The target was a DUF3658 domain-containing protein from Gammaproteobacteria. The site was a largely helical surface with adjoining loops, mixing acidic and basic side chains with several leucines.

Target sequence: MDDEPKFDPPLTPEQQAQASALSDSELTEIDEAILRNTDTNWRKVARVVGSTMLNLEGKHKGLPDVFYAQRIKSLVKGGLLVSQGNLNRMRQSEVKRLKIENDKTS

Starting nanobody: QVQLQESGGGLVQAGGSLRLSCAASGNTSSIYQMGWYRQAPGKEREFVAGILSGFRVYADSVKGRFTISRDNAKNTVYLQMNSLKPEDTAVYYCAAIDRRTLEEYWGQGTQVTVSS

Predicted starting complex, target first:
């Protein structure tokens, strides 16, 4: 039967409370950091997560890797990233950006 | 609740240009990812362009011809469509994702028709 969890674990109630306490600017910083740690070539989601957490230098202690994986799913849903593999398993999925245009004055 | 309102669609000849706008209203403080999708009759909706902060992404079919931009103060996103082709004919939808809840919001769509 279906019997073993094959997915990344959910946030604990404590982790969810910490995530819910993030400000809008903190969430923006996290999503921008994720995008800076992606590439136009395929990259493992777990690698993007780890690089992002390192780039943030422990700024959000207590938030687990799966929090960042959830943000990545949203970026895929919004078209900023494309994916392959099962996004519910960050070690068994990959993402990339489509080729980025140079940022122009807004 | 967030409401998205597209504008700027219409009929244009091949080679022409149009500029679409999408204004977000309501409880917009957490709206962050915004983008454009399109759907031609009998086809699946397809991604056209997306923007988050200074990051911009385009589908290959429109790259070099379409430009997405955003007015952060107004929570309005634009799609400048140049060198239009008949295959660009579609209903164009604006979409947004709430940065906190990750909920999707969609506009009603605006028709773009490119005649030869």
């Amino acid at each position: 039967m279906d019997d073993e969890p094959k997915f990344d674990p959910p946030l604990t109630p404590e982790q969810q409370a910490q995530a819910s306490a993030l400000s809008d600017s903190e969430l923006t910083e996290i999503d921008e950091a994720i995008l800076r740690n992606t590439d136009t070539n395929w990259r493992k989601v777990a690698r993007v997560v780890g690089s992002t957490m390192l780039n943030l230098e422990g700024k959000h202690k207590g938030l687990p890797d799966v929090f960042y994986a959830q943000r990545i799913k949203s970026l895929v849903k919004g078209g900023l990233l494309v994916s392959q593999g099962n996004l519910n398993r960050m070690r068994q999925s990959e993402v990339k950006r489509l080729k980025i245009e140079n940022d122009k004055t807004s | 609740q967030v409401q998205l309102q597209e504008s700027g669609g219409g009929l244009v000849q091949a080679g022409g240009s149009l500029r679409l706008s999408c204004a977000a209203s309501g409880n917009t403080s957490s709206i962050y990812q915004m983008g454009w999708y399109r759907q031609a009759p009998g086809k699946e909706r397809e991604f056209v362009a997306g923007i988050l902060s200074g990051f911009r992404v385009y589908a290959d079919s429109v790259k070099g011809r379409f430009t997405i931009s955003r007015d952060n103060a107004k929570n309005t996103v634009y799609l400048q469509m140049n060198s239009l082709k008949p295959e660009d004919t579609a209903v164009y939808y604006c979409a947004a994702i709430d940065r906190r809840t990750l909920e999707e919001y969609w506009g009603q769509g605006t028709q773009v028709t490119v005649s030869s």

Every structure and outcome here was computed, and none was measured. Residues are numbered sequentially along each chain, without an antibody scheme. All mutations were in the binder, each trial building on the best design so far, the baseline.

The first trial was R56->E/Y58->H/A59->D, in CDR2. R56 had formed a salt bridge with target D103, Y58 had rested against target E101, and A59 had no steady partner. With these mutations, predicted binding was comparable. E56 hydrogen-bonded to target N102 and H58 to target E101, so one set of polar contacts apparently substituted for another. The baseline stayed.

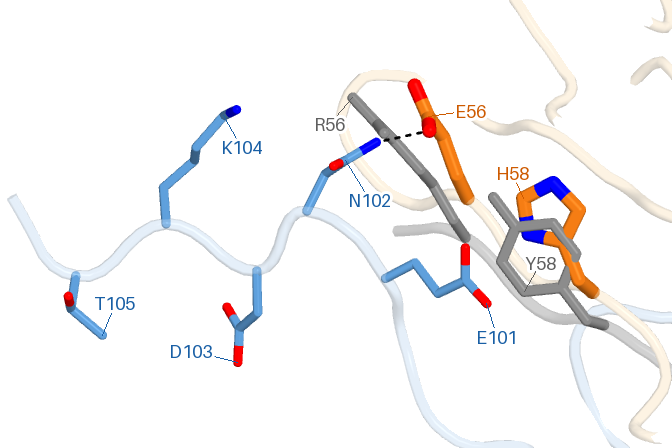
R56->E/Y58->H near target E101, N102 and D103, with old side chains gray, new ones orange and target residues blue. In every panel, a dashed line is a polar contact in that particular model; the text goes by what most predictions agree on, which may be fewer bonds.

Y58->W enlarged the aromatic ring that lay against target E101. It left the binder no more or less sticky in the prediction, and was not kept. W58 only grazed target L98, while binder V57 picked up target I100, perhaps an even exchange.

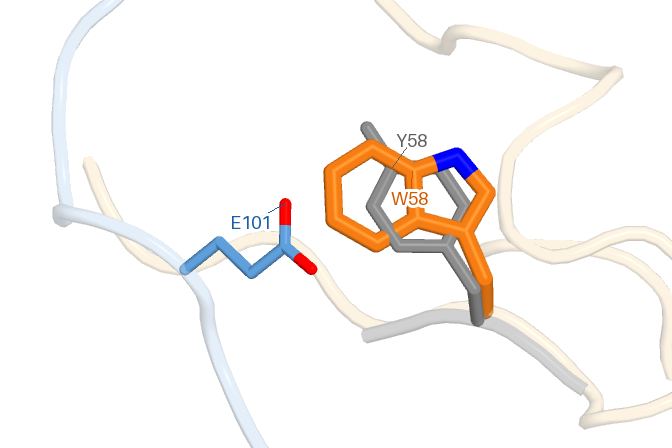
Y58->W beside target E101.

Q33->L/R56->D/E104->R altered all three CDRs. Q33 had hydrogen-bonded to target S74 and touched L75, R56 had paired with target D103, and E104 had leaned on target K77. Against the baseline, this variant ranked lower for predicted binding. L33 met target L75, G78 and L80, D56 made only glancing contact, and R104 bonded to the target's K77 backbone. Losing the S74 bond or the salt bridge may have mattered, but the trial could not separate the mutations.

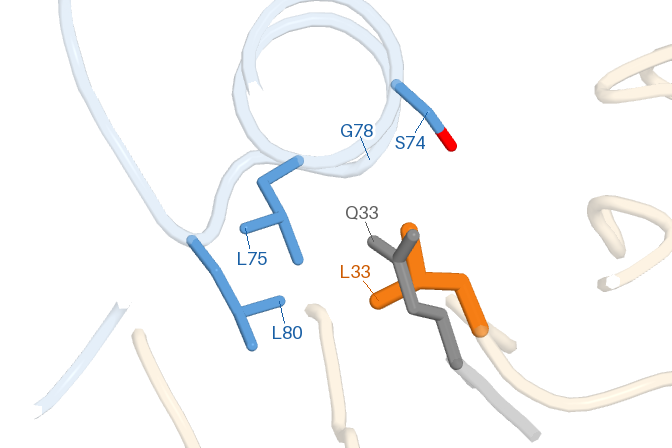
Q33->L among target S74, L75, G78 and L80.

Q33->Y changed only the glutamine that engaged target S74 and L75. As a result, much of the predicted affinity was lost. No reliable binding pose emerged, so there were no new contacts to read; the rigid ring was probably too bulky for this spot.

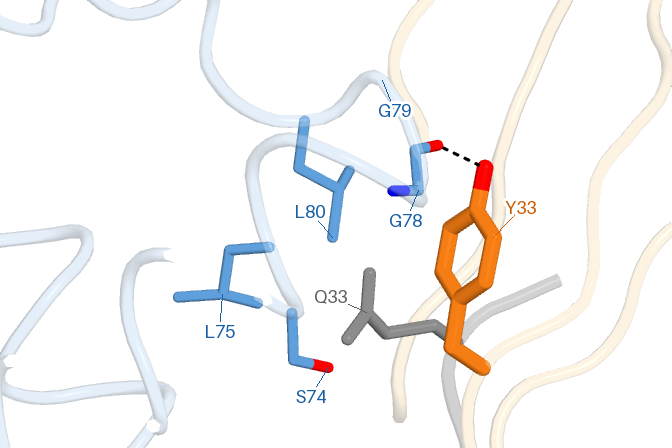
Q33->Y with target S74, L75, G78, G79 and L80.

S29->Q lengthened a CDR1 residue that had just brushed target D24. The mutation was predicted to be neutral and was not retained. Q29 still hardly reached D24. Binder R56 lost its salt bridge to target D103, suggesting that this pair contributed little.

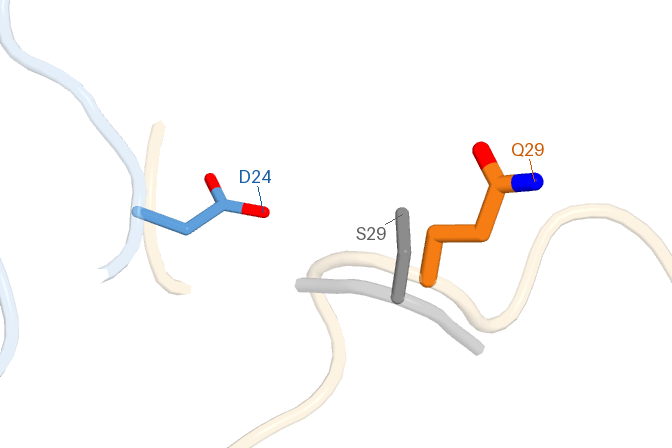
S29->Q near target D24.

Next came G54->P/R56->I/R99->W. G54 had skimmed target D103, the partner of binder R56. In CDR3, R99 had lain along target D24 and L27, hydrogen-bonding to T28 and, through its own backbone, R71. The variant performed far worse than the baseline in the calculation and could not be placed confidently. Proline might have distorted CDR2, or tryptophan might have crowded the helices.

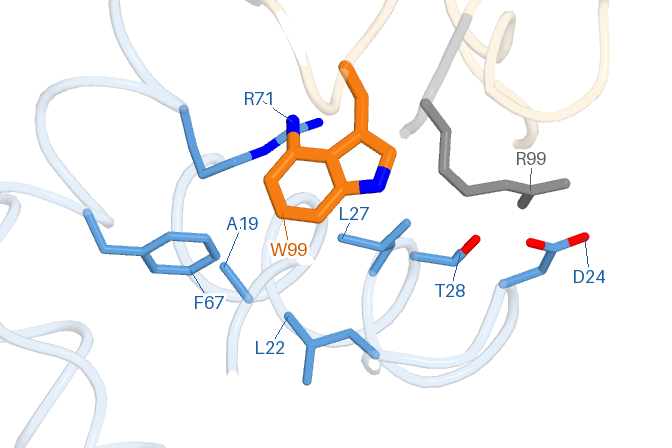
R99->W with target D24, L27, T28 and R71.

Q33->I/F55->I/E104->D replaced the glutamine bonded to target S74, the phenylalanine against target E32 and L35, and the glutamate against target K77. With these changes, binding was expected to be poorer. I33 touched target L75, G78 and L80, I55 added target I100, and D104 formed a salt bridge with target K77, but binder L52, S53 and R56 each lost a contact. Like leucine, isoleucine could not supply the side-chain bond to S74, a plausible shared cost.

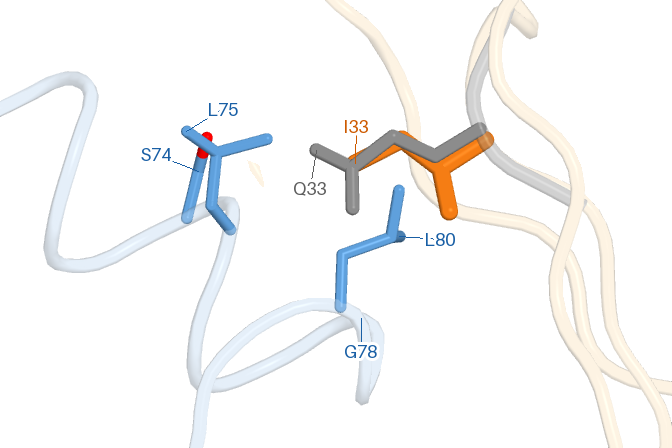
Q33->I among target S74, L75, G78 and L80.

L52->G removed a CDR2 side chain nestled against target L35 and L80. It made the modelled binder far less sticky, with no dependable pose. Leucines packed together shield one another from water, and glycine presumably left a gap in that cluster or loosened the loop.

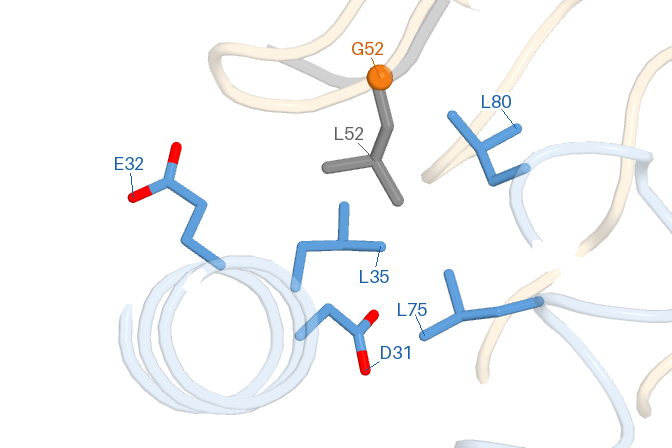
An overlay of L52->G with target D31, E32, L35, L75 and L80.

In F55->A/R100->F/L102->E, F55 had covered target E32 and L35. R100 had paired with target D24 and bonded to the backbone of S20 and L22, while L102 had engaged target S74 and K77. Compared with the baseline, the variant ranked far lower for predicted binding, and its placement was uncertain. Losing both nonpolar surface and arginine's polar network was a likely cause, though the individual shares were unknown.

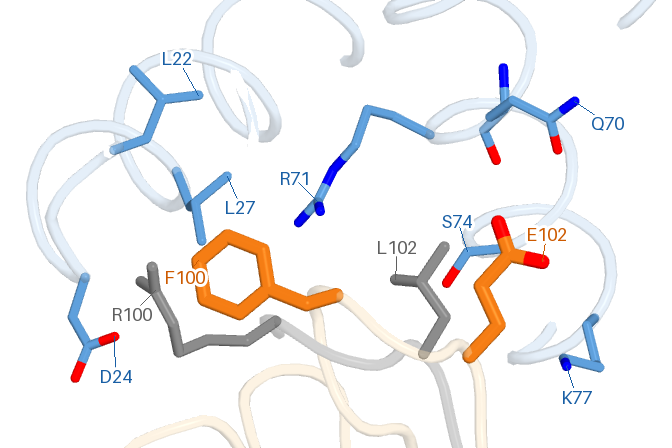
An overlay of R100->F/L102->E with target L22, D24, L27, S74 and K77.

F55->H/R56->I/I97->D exchanged the ring on target E32 and L35, the arginine paired with target D103, and a CDR3 isoleucine against target K77. Computed affinity fell sharply as a result, and no convincing complex formed. An aspartate near lysine can look attractive, but burying its charge may have cost more than pairing returned. The other two mutations could also have contributed.

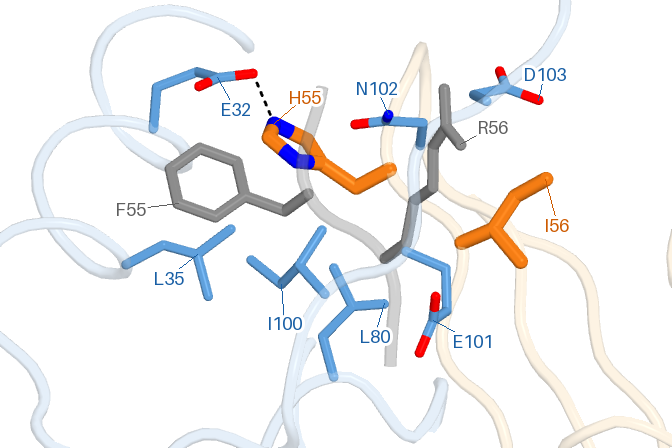
F55->H/R56->I near target E32, L35, I100 and D103.

S29->I put a branched hydrophobic residue where serine had grazed target D24. It was predicted to be beneficial and became the baseline. I29 had no steady target contact, yet salt bridges appeared from binder R99 to target D31 and from binder E104 to target K77. Meanwhile binder Y37, L52 and R99 lost contacts with target K77, L35 and D24, respectively. The benefit was probably indirect, perhaps through the shape of CDR1.

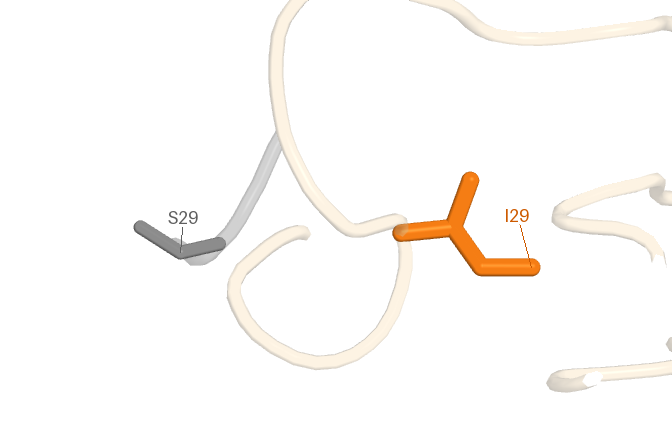
An overlay of S29->I, with no target residue close enough to draw.

I97->G stripped away the isoleucine side chain lying against target K77. In the prediction, this variant performed far worse than the new baseline. G97 made no lasting contact, and both recent salt bridges vanished, although some earlier contacts returned. Isoleucine probably supported CDR3 while covering the lysine's hydrocarbon stem.

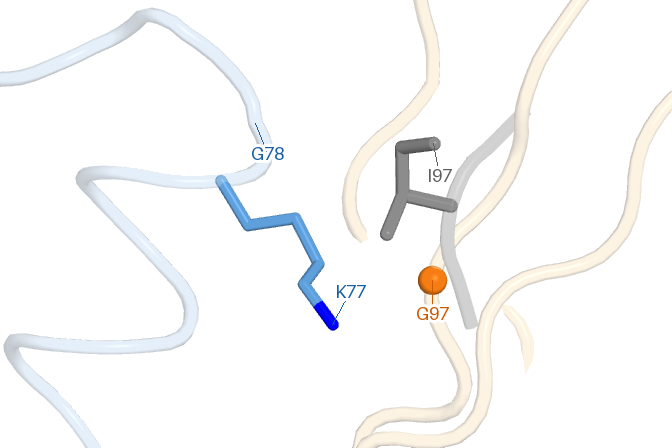
I97->G beside target K77 and G78.

I51->W enlarged a CDR2 residue that scarcely reached target L80. With tryptophan there, predicted binding was poorer. W51 made the same marginal contact and nothing else changed, so the contacts did not explain the result.

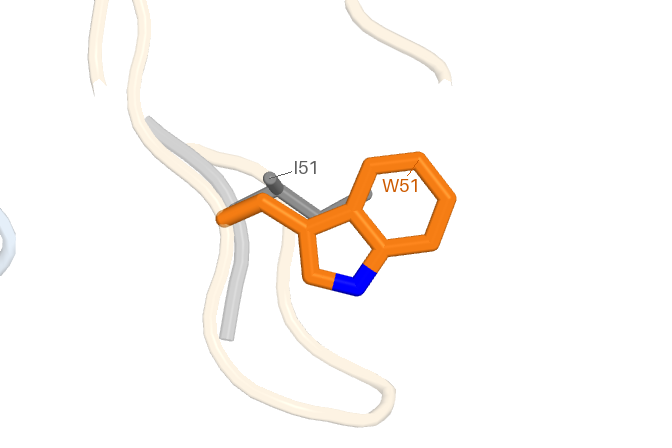
I51->W, with no target residue close enough to draw.

V57->S placed a small hydroxyl side chain where valine had touched target L80 and L98. It rendered the binder stickier in the model and was carried forward with I29. S57 kept the L80 contact and hydrogen-bonded to the backbone of target G79. That bond apparently outweighed the lost hydrophobic contact.

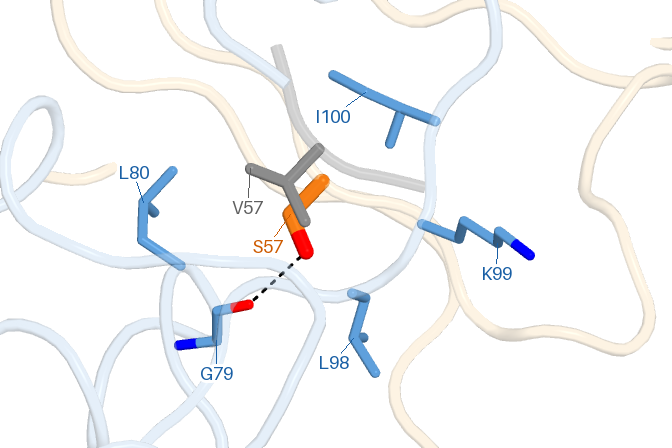
V57->S with target G79, L80 and L98.

S57->F then replaced this serine, at target G79 and L80, with an aromatic ring. The variant ranked far below the baseline for predicted binding. F57 reached target L35, L80 and I100, but the G79 bond disappeared, as did a backbone bond from binder R99 to target S74. Despite contacts gained elsewhere, this position seemed to reward a small polar group over added bulk.

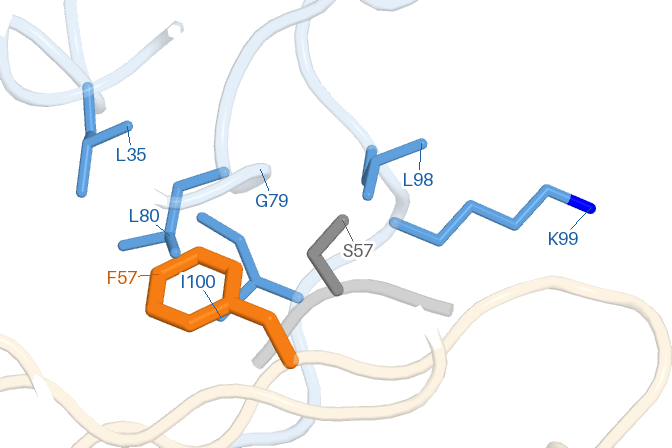
S57->F among target L35, G79, L80 and I100.

R99->V shortened an arginine that by then contacted target L27 and T28, paired with D31, and bonded through its backbone to R71 and S74. Predicted affinity was lost as a result. V99 retained only the backbone bond to target R71. Removing a positive charge from beside R71 apparently did not repay the missing interactions.

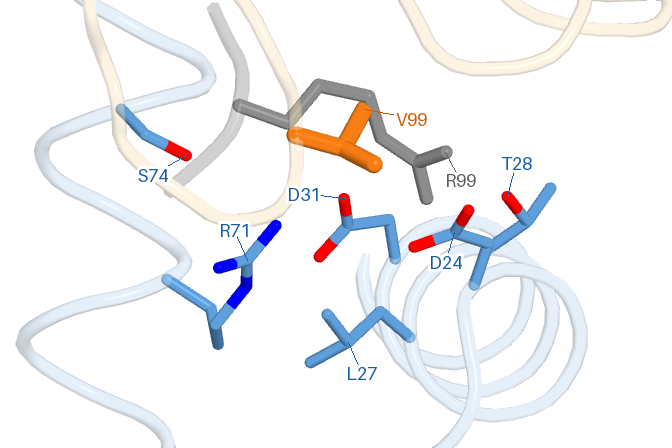
R99->V with target D24, L27, T28, D31, R71 and S74.

In Q33->W/L52->N/L102->E, Q33 had engaged target S74 and L75, L52 had touched target D31 and L80, and L102 had covered target S74 and K77. The combination was predicted to be severely detrimental, leaving no trustworthy pose. This fitted the earlier results for a ring at 33 and for losing leucine at 52, without isolating any mutation.

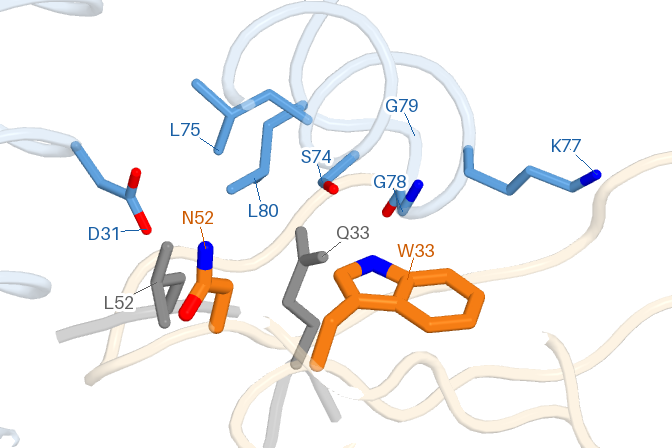
Q33->W/L52->N near target D31, S74, L75 and L80.

Y32->N/R99->V/E104->Q changed CDR1 and CDR3 together. Y32 no longer had a steady contact, R99 held its network around target T28 and D31, and E104 paired with target K77. This variant performed better than the baseline in the prediction and replaced it. N32 hydrogen-bonded to target T28 and D31, V99 settled against target D24 and L27 while keeping its R71 bond, and Q104 stayed against target K77. Binder Y37, K63 and R100 gained bonds to the backbones of target K77, K99 and S20, respectively. Since R99->V alone had hurt, one or both companions made the difference. Plausibly, asparagine took over arginine's polar partners without bringing positive charge near target R71.

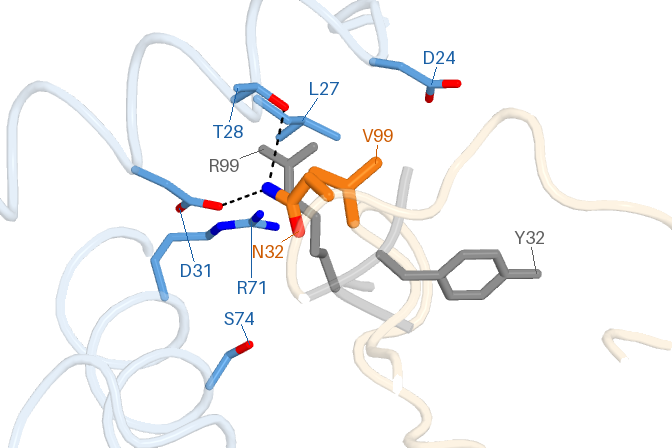
Y32->N/R99->V with target D24, L27, T28, D31 and R71.

The best design overall carried S29->I/Y32->N/V57->S/R99->V/E104->Q. It ranked far above the start for predicted binding, with a confidently modelled interface.

Final sequence: QVQLQESGGGLVQAGGSLRLSCAASGNTISINQMGWYRQAPGKEREFVAGILSGFRSYADSVKGRFTISRDNAKNTVYLQMNSLKPEDTAVYYCAAIDVRTLEQYWGQGTQVTVSS

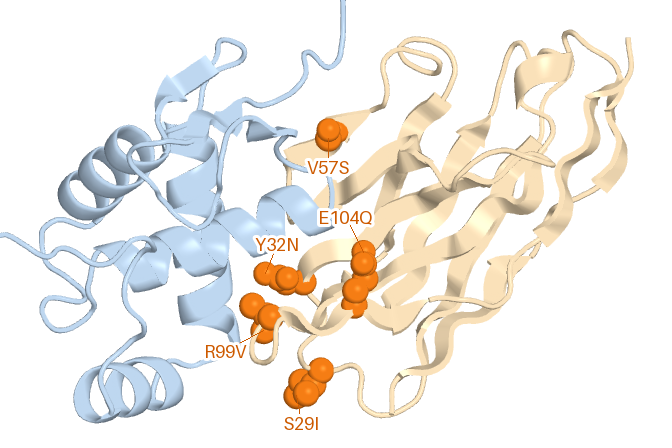
The final complex, with the target pale blue, the binder pale orange and side chains differing from the start as orange spheres.

For this target, the predictions favored compact hydrogen-bonding side chains beside hydrophobic supports. On the binder, that meant glutamine at 33 for target S74, serine at 57 for the target's G79 backbone, leucine at 52 against target L80, and isoleucine at 97 against target K77. They also favored a polar partner for target T28 and D31, either binder R99 or, in the best combination, N32 alongside V99 and Q104. Isoleucine at 29 seemed to help indirectly. Binder F55, R100 and L102 looked worth keeping, though they were changed only in combinations, while 56 and 58 tolerated some substitution. The predictions argued against aromatic bulk at 33, 51 and 57, glycine at 52 or 97, and removing R99 without replacing its polar contacts.